Reading an antibody interface with a HicB-like antitoxin

The target is a HicB-like antitoxin from Oxalobacteraceae, possibly a single domain of it: MYYPLYVWKDSGSAYGATFPDLPGVNTAADEIEDLPAMAQEAVECMYDGEDSMPPASPIEHWKDSKDYQSGFWMLIDINLAQIPRKNHRTT

The starting binder is an antibody Fv: VH: QVQLVQSGAEVKKPGASVKVSCKGSGYTSTNYLIHWVRQAPGQRLEWIGEIYVLPEWTKYNQKFKGRVTLTVDISASTAYMELSSLRSEDTAVYYCARSPQPGPLAGAFDIWGQGTLVTVSS VL: DVVMTQSPLSLPVTPGEPASISCRSSQSMSSRSATRGLNWYLQKPGQSPQLLIYGASNRASGVPDRFSGSGSGTDFTLKISRVEAEDVGVYYCMQSLASPYTFGQGTKVEIK

Co-folded model of the target and the binder:
């Protein structure tokens, strides 16, 4: 399932990232190419073994929020493998 | 100035329920998580769960599954934690704490309530 | 659950001397990115906890520069370069990367 990831970069630091639709799920990476893998790991740490996840919003849903104006967006395909979960994987 | 003010101390008997309130002031965004944490006498801090205000979403420590309910009243800027089927081991100070979202402080508890002592005794 | 283990559990110090507190996690807190889920709190006597350090190494607003955090992976350290009397209390590390969030046992810092 595709979730919008909000990404920012503090001066002299790694990229920071959060999922607005997945409260409390945060990650970071030194290289932007690593963010999809780090984001997947962060979701697994928070949601593996859960029966459900919050629904994903369209990426446009957050565009007018003052909290999300200083960075950019990525769409991340989140997969919860290896746990008996019925329908959290999308293609 | 951001503050979290909790309801007063409570004394309960085993098997009862308790509902602790956490009123926020001094912030204008609803983009926070409110966490609940307890500390039994002489014990480490223990995370109970979190609630996201809008949309309302909860996540619980599985240890408390079926006994805890987190809610929020947006119009009153107040979060609530209800713990049922109380036992003597639930005697603790219960804290609410705020975690901002997004930003570098996400996942940290930057503002804490003053704590609410809940005593469970026969 | 991620287990957070602090050492020492009791740390008597002389004012003006340095102090160092270790926190070890049972799972890696990631080594390739800024650590976002490792935080330090101080609980002074009779008070609620207060945030000292977030993201392993960043001081929270208003925290004196004698406090510093470091570490990555599974090993993290809080240092106080020169302990003052107001620094007494119990120090906790916390991870907020994996559910449930978990705290260390606490390190009681006291003046000897």
């Amino acid at each position: 399932m595709y979730y919008p990831l909000y990404v920012w970069k503090d001066s002299g630091s790694a990229y920071g990232a959060t999922f607005p639709d997945l409260p409390g799920v945060n990650t970071a990476a030194d290289e932007i190419e690593d963010l999809p893998a780090m984001a997947q790991e962060a979701v697994e740490c928070m949601y593996d073994g859960e029966d459900s996840m919050p629904p994903a919003s369209p990426i446009e849903h957050w565009k007018d929020s003052k909290d999300y104006q200083s960075g950019f967006w990525m769409l991340i395909d989140i997969n919860l493998a290896q746990i008996p979960r019925k329908n959290h994987r999308t293609t | 100035q951001v503050q979290l003010v909790q309801s007063g101390a409570e004394v309960k008997k085993p098997g009862a329920s308790v509902k602790v309130s956490c009123k926020g002031s001094g912030y204008t965004s609803t983009n926070y998580l409110i966490h609940w944490v307890r500390q039994a006498p002489g014990q480490r801090l223990e995370w109970i769960g979190e609630i996201y205000v809008l949309p309302e979403w909860t996540k619980y420590n599985q240890k408390f599954k079926g006994r805890v309910t987190l809610t929020v009243d947006i119009s009153a800027s107040t979060a609530y934690m209800e713990l049922s089927s109380l036992r003597s081991e639930d005697t603790a100070v219960y804290y609410c704490a705020r975690s901002p979202q997004p930003g570098p402080l996400a996942g940290a508890f930057d503002i804490w309530g003053q704590g609410t002592l809940v005593t469970v005794s026969s | 659950d991620v287990v957070m283990t602090q050492s020492p559990l009791s740390l008597p110090v002389t004012p003006g001397e340095p102090a160092s507190i270790s926190c070890r996690s049972s799972q890696s807190m990631s080594s390739r990115s800024a650590t976002r889920g490792l935080n330090w709190y101080l609980q002074k006597p009779g008070q609620s906890p207060q945030l000292l350090i977030y993201g392993a190494s960043n001081r929270a607003s208003g925290v004196p520069d004698r406090f510093s955090g470091s570490g990555s992976g599974t090993d993290f350290t809080l240092k106080i370069s020169r302990v003052e009397a107001e620094d007494v209390g119990v120090y906790y590390c916390m991870q907020s990367l994996a559910s449930p969030y978990t705290f260390g046992q606490g390190t009681k810092v006291e003046i000897k």

Binder residues carry H: for the heavy chain or L: for the light chain, and target residues have no prefix. Numbering is sequential along each chain. All structures and effects on binding described here are computed, not measured in a laboratory.

At the start, the heavy chain surrounds target Pro23 with H:Leu33, H:Tyr52 and H:Trp57, while H:Pro102 lies against Tyr6 and Tyr68. The light chain covers helical Cys45 and Met46 with CDR-L3 and reaches a strand at Thr27 with CDR-L1. Salt bridges join H:Lys59 to Glu50 and L:Arg32 to Asp34.

If we introduce L:p.Ala34Tyr, should we expect the binder to improve?

Result: No, expect no meaningful change. In CDR-L1, alanine only grazes Ala14 and Ala28, whereas tyrosine rests against Ala28. The H:Lys59 salt bridge disappears, perhaps offsetting that gain. The starting sequence remains the working design.

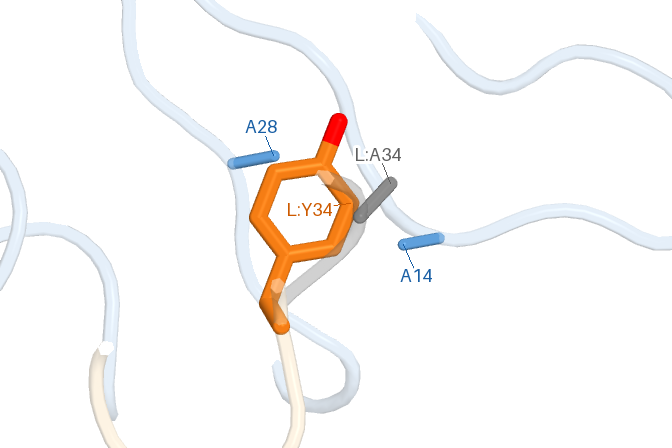
L:p.Ala34Tyr near Ala14 and Ala28, with the old side chain gray, the new one orange and target residues blue. Throughout, dashed lines are the polar contacts of just the one model drawn; some don't hold up in repeat predictions, and the text doesn't count them.

What would you expect L:p.Ser30Arg to do to the strength of binding, if anything?

Result: Probably nothing, according to the prediction. This CDR-L1 serine has no lasting contact, while arginine meets Met38 and pairs with Glu41. Meanwhile L:Arg32 switches from Asp34 to Asp30, and H:Pro102 leaves Thr18. A new charge pair need not bring a net gain, and the edit is set aside.

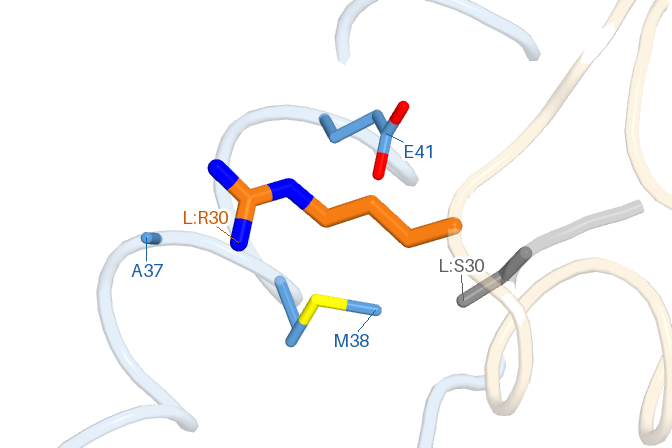
L:p.Ser30Arg with target Ala37, Met38 and Glu41.

Is the H:p.Pro55Arg design expected to keep, gain or lose binding?

Result: It is predicted to gain by a large margin, and becomes the working design. The CDR-H2 proline has no stable partner, but arginine forms a salt bridge with Asp21 and a hydrogen bond with Ser57. Neighbouring H:Leu54 settles against Trp62, although H:Trp57 leaves Met53. A long, positive side chain plausibly suits this acidic spot, and removing proline may also let the loop adjust.

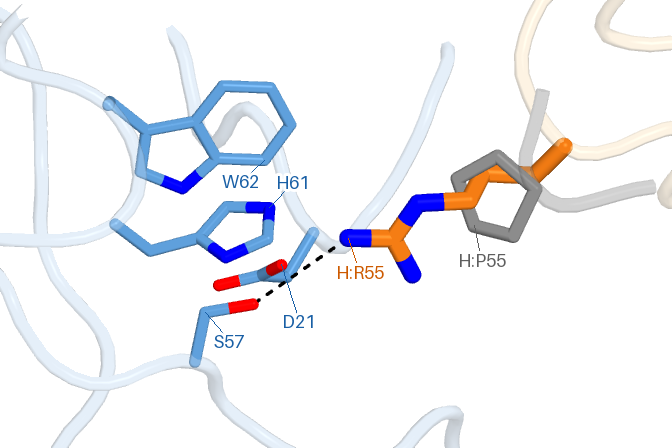
H:p.Pro55Arg with target Asp21, Ser57, His61 and Trp62.

Would leaving H:p.Pro100Glu/L:p.Leu97Phe out of the panel mean missing a better binder?

Result: Yes, it is predicted to bind better, and both edits are carried forward. Neither proline nor glutamate at this CDR-H3 position engages the target steadily, and the CDR-L3 phenylalanine, like leucine, only brushes Cys45 and Met46. The gains lie elsewhere: L:Met29 meets Glu41 and Cys45, and L:Arg32 meets Ala28. The effect seems indirect, and this design cannot separate the two edits.

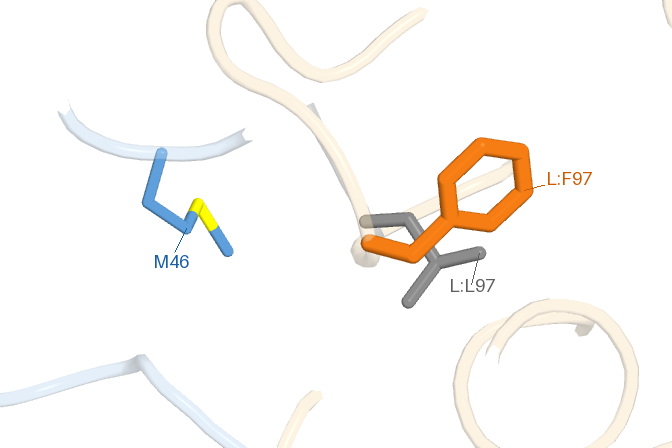
L:p.Leu97Phe with target Met46.

Can you tell whether H:p.Gly107Ala improves affinity?

Result: No, predicted affinity drops, so glycine stays. Either residue makes only glancing contact with Asn26. H:Trp57 gains Pro55, but H:Lys59 loses its salt bridge, H:Pro102 leaves Tyr6 and L:Arg32 no longer lies against Asp30. CDR-H3 may need glycine's small size or backbone freedom.

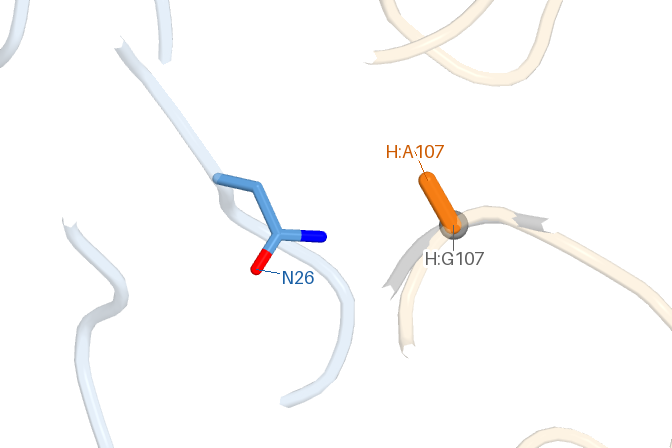
H:p.Gly107Ala with target Asn26.

Where does H:p.Gly107Pro/L:p.Ser33Asp stand relative to the working design?

Result: Behind it in predicted binding, and neither edit is kept. Proline reaches Gly24, and CDR-H3 gains hydrogen bonds to Phe19 and Asn26. However, L:Ser33 hydrogen-bonds to both Thr27 and Glu41, and aspartate retains only Thr27. The Glu50 salt bridge and Tyr6 contact also go. Repulsion from Glu41, a stiffer CDR-H3 or both could be responsible.

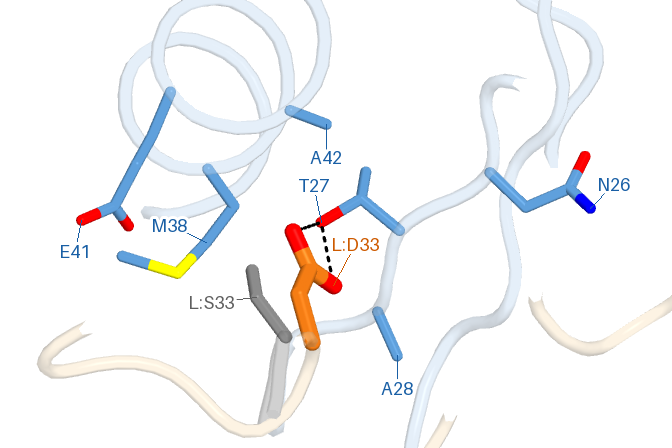
L:p.Ser33Asp with target Asn26, Thr27, Ala28, Met38, Glu41 and Ala42.

If we introduce L:p.Ser33Asp/L:p.Ser96Pro, should we expect an improvement?

Result: No, expect a decline, so both serines stay. Aspartate sits against Thr27 and Ala28 without either of serine's hydrogen bonds, while L:Pro96, like its predecessor, hardly reaches Met46. The Glu50 salt bridge and Tyr6 contact are lost again. Both designs with L:Asp33 fall behind, suggesting that an acid near Glu41 is unwelcome, though neither tests it alone.

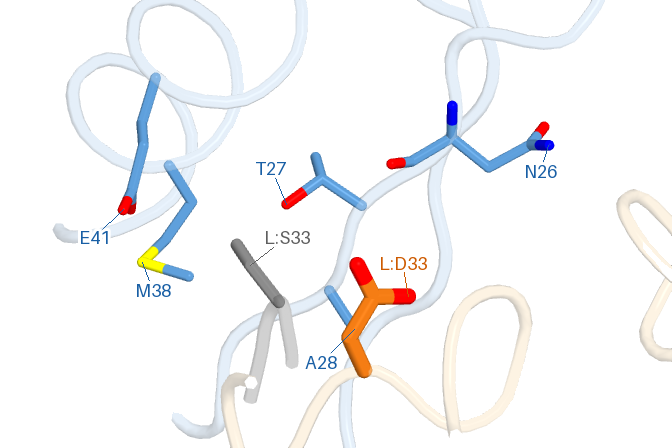
L:p.Ser33Asp with target Asn26, Thr27, Ala28, Met38 and Glu41.

What, if anything, would you expect H:p.Leu54Ile/L:p.Ala98Tyr to do to binding?

Result: The prediction is that it weakens, and the pair is set aside. Isoleucine, which branches closer to the backbone, loses leucine's contact with Trp62. Tyrosine lies against Cys45 as alanine does. Around it, L:Phe97 gains Ala42 and Cys45 while L:Met29 loses Glu41 and Cys45. Either the altered branching or the added bulk could carry the cost.

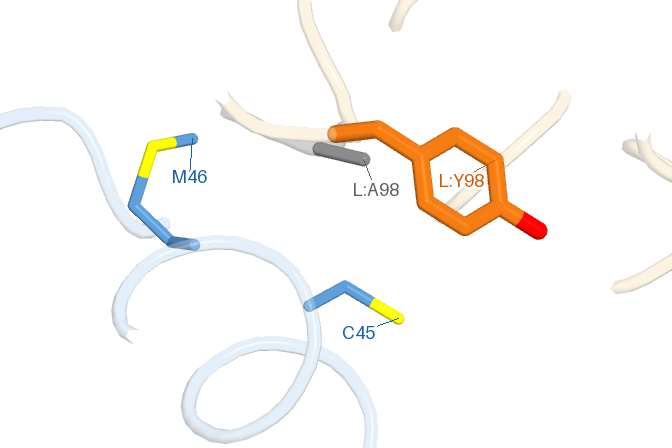
L:p.Ala98Tyr with target Cys45 and Met46.

Is H:p.Ser29Ile/L:p.Arg32Pro likely to keep, gain or lose binding?

Result: It is predicted to lose a great deal, and neither edit is kept. L:Arg32 lies along Ala28, Ala29 and Asp30 and pairs with the Asp30 charge, whereas proline retains only Ala28. H:Ile29 gives up serine's faint touch on Asp67, and contacts elsewhere with Tyr68, Tyr6 and Trp8 are lost. Removing the arginine is a plausible cause, but the edits are not tested separately.

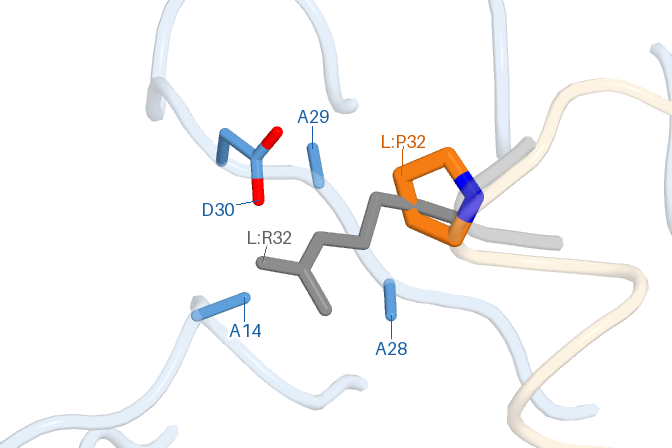
L:p.Arg32Pro with target Ala14, Ala28, Ala29 and Asp30.

Does H:p.Asn31His improve the binder's affinity?

Result: No, computed affinity drops, so asparagine stays. From CDR-H1 it hydrogen-bonds to Asp67 and Tyr68, while histidine merely leans on Trp62 and Asp67. The small amide appears to offer a bonding geometry that the ring cannot reproduce.

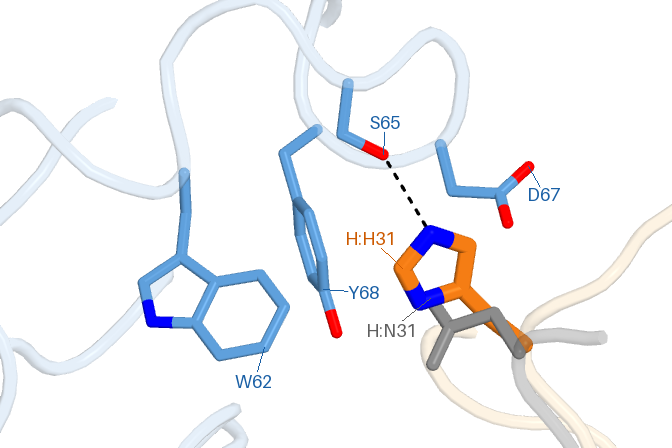
H:p.Asn31His with target Trp62, Ser65, Asp67 and Tyr68.

Would omitting H:p.Tyr52Arg/H:p.Leu54Phe cost us a better binder?

Result: No, predicted binding declines, and the pair is dropped. Arginine preserves tyrosine's contact with Pro23 and adds a hydrogen bond to the Pro20 backbone, but phenylalanine only skims Trp62. New contacts elsewhere with His61 and Thr18 do not rescue the design. Both replacements for H:Leu54 loosen the Trp62 contact, hinting that leucine's shape matters, although each comes with a second edit.

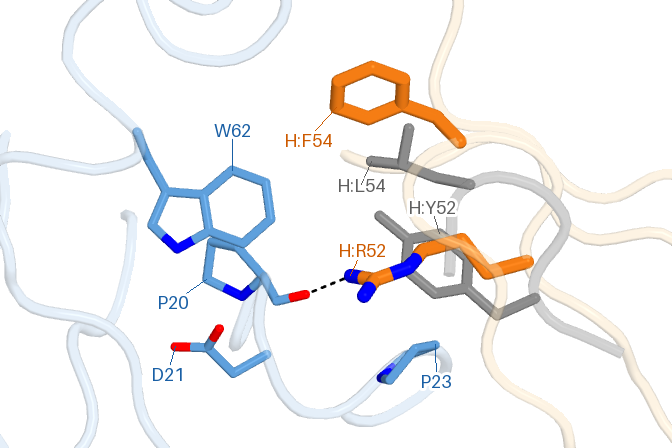
H:p.Tyr52Arg/H:p.Leu54Phe with target Pro20, Asp21, Pro23 and Trp62.

Where would you place L:p.Gly37Asn relative to the working design?

Result: Ahead of it in predicted binding, so the edit is carried forward. Glycine has no persistent contact here in CDR-L1, while asparagine hydrogen-bonds to the Asn26 backbone. A short amide suits the polar backbone of a strand, and this bond apparently outweighs L:Arg36 parting from Trp8.

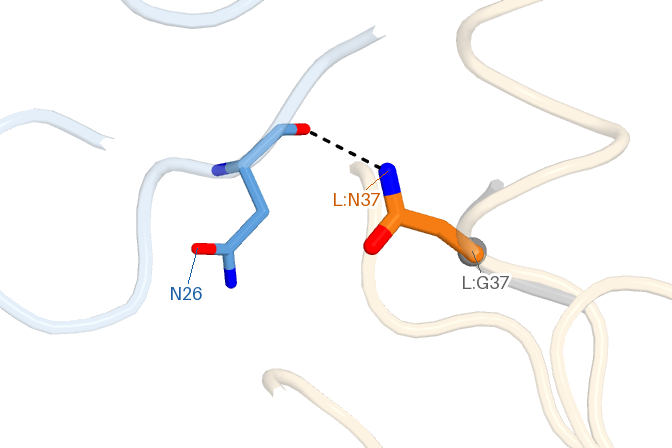
L:p.Gly37Asn with target Asn26.

If we introduce L:p.Phe97Leu, should we expect the binder to improve?

Result: No, expect little change, and phenylalanine stays. The restored leucine fits against Ala42 and Cys45, which phenylalanine only brushes. L:Ser33 gains a hydrogen bond to Glu41, while L:Arg36 leaves Asn26. Phenylalanine thus seems dispensable. That points toward H:Glu100 in the earlier paired gain, though the background has since changed.

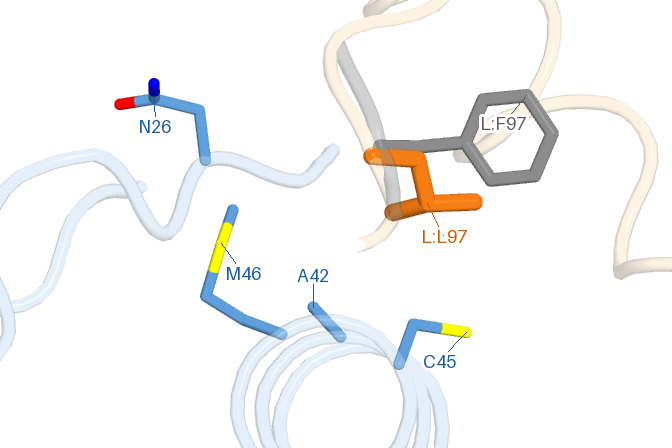
L:p.Phe97Leu with target Asn26, Ala42, Cys45 and Met46.

What would you expect L:p.Ser30Arg to do to binding in the present working design?

Result: Nothing appreciable is predicted, so serine stays. It now touches Met38 itself, and arginine adds contact with Glu41 without a salt bridge. The position appears to accept either residue in both backgrounds.

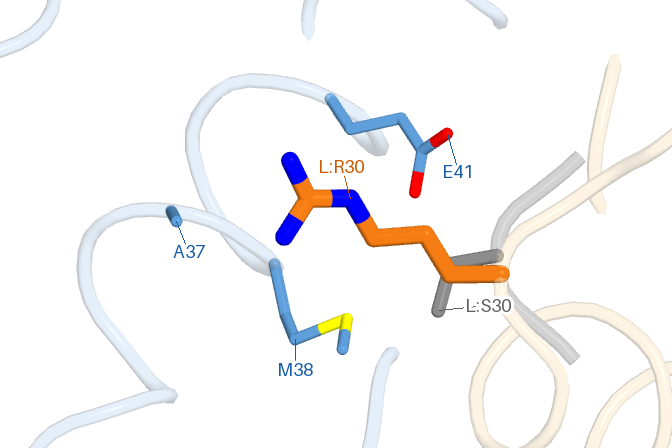
L:p.Ser30Arg with target Ala37, Met38 and Glu41.

Is the L:p.Arg36Asn design expected to keep, gain or lose binding?

Result: It is expected to lose binding, so arginine stays. Its long side chain stretches along Asn26, Thr27 and Ala28, where asparagine holds no contact. H:Gln101 trades its hydrogen bond to Gly24 for contact with Pro23, and the Glu50 salt bridge and Tyr6 contact go. Arginine probably contributes through its reach, since it forms no salt bridge here.

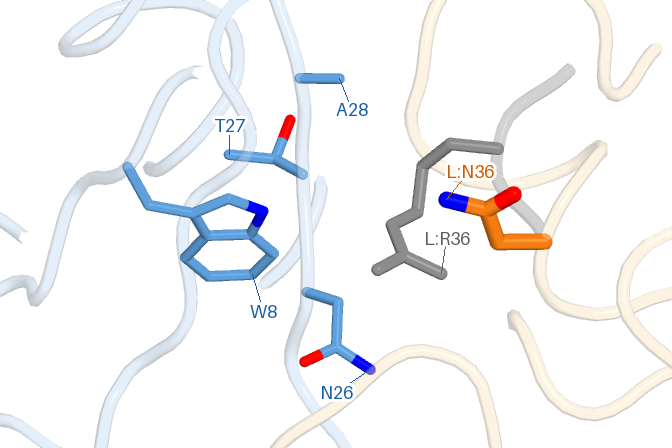
L:p.Arg36Asn with target Trp8, Asn26, Thr27 and Ala28.

The best design overall carries H:p.Pro55Arg/H:p.Pro100Glu/L:p.Gly37Asn/L:p.Leu97Phe. It is predicted to bind far better than the start, and its interface is modelled with confidence.

Its sequence is: VH: QVQLVQSGAEVKKPGASVKVSCKGSGYTSTNYLIHWVRQAPGQRLEWIGEIYVLREWTKYNQKFKGRVTLTVDISASTAYMELSSLRSEDTAVYYCARSEQPGPLAGAFDIWGQGTLVTVSS VL: DVVMTQSPLSLPVTPGEPASISCRSSQSMSSRSATRNLNWYLQKPGQSPQLLIYGASNRASGVPDRFSGSGSGTDFTLKISRVEAEDVGVYYCMQSFASPYTFGQGTKVEIK

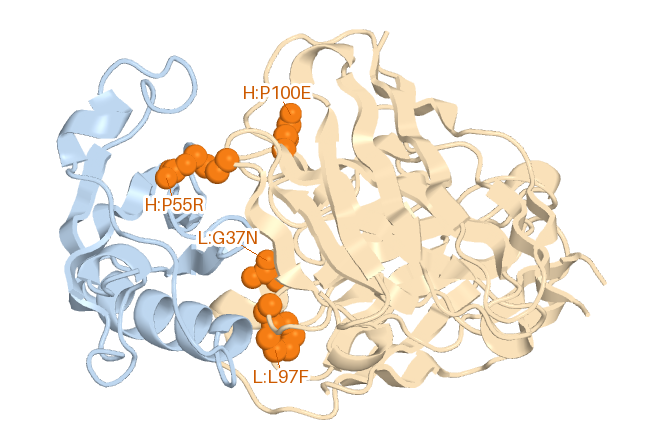
The whole final complex, with the target pale blue, the binder pale orange and side chains that differ from the start as orange spheres.

On the heavy chain, the predictions favor hydrophobic and aromatic side chains around Pro23, H:Leu54 against Trp62, H:Pro102 among Tyr6, Trp8 and Tyr68, and the amide of H:Asn31 beside Asp67 and Tyr68. H:Lys59 supplies a positive partner for Glu50. H:Arg55 is strongly favored over proline, although its bonds to Asp21 and Ser57 are not evident in the final model, so its benefit may partly lie in loop shape.

On the light chain, they favor long arginines, L:Arg32 and L:Arg36, along the stretch from Asn26 to Asp30, with short polar L:Ser33 and L:Asn37 providing hydrogen bonds. L:Ala98, L:Ser99 and L:Tyr101 cover Cys45 and Met46, while larger side chains at L:30, L:34 and L:97 bring no clear benefit.

The predictions argue against replacing H:Gly107, shortening L:Arg36 or exchanging H:Asn31 for histidine. Less certainly, because the evidence comes from paired edits, they also disfavor proline at L:32, an acid at L:33 and a differently shaped side chain at H:54.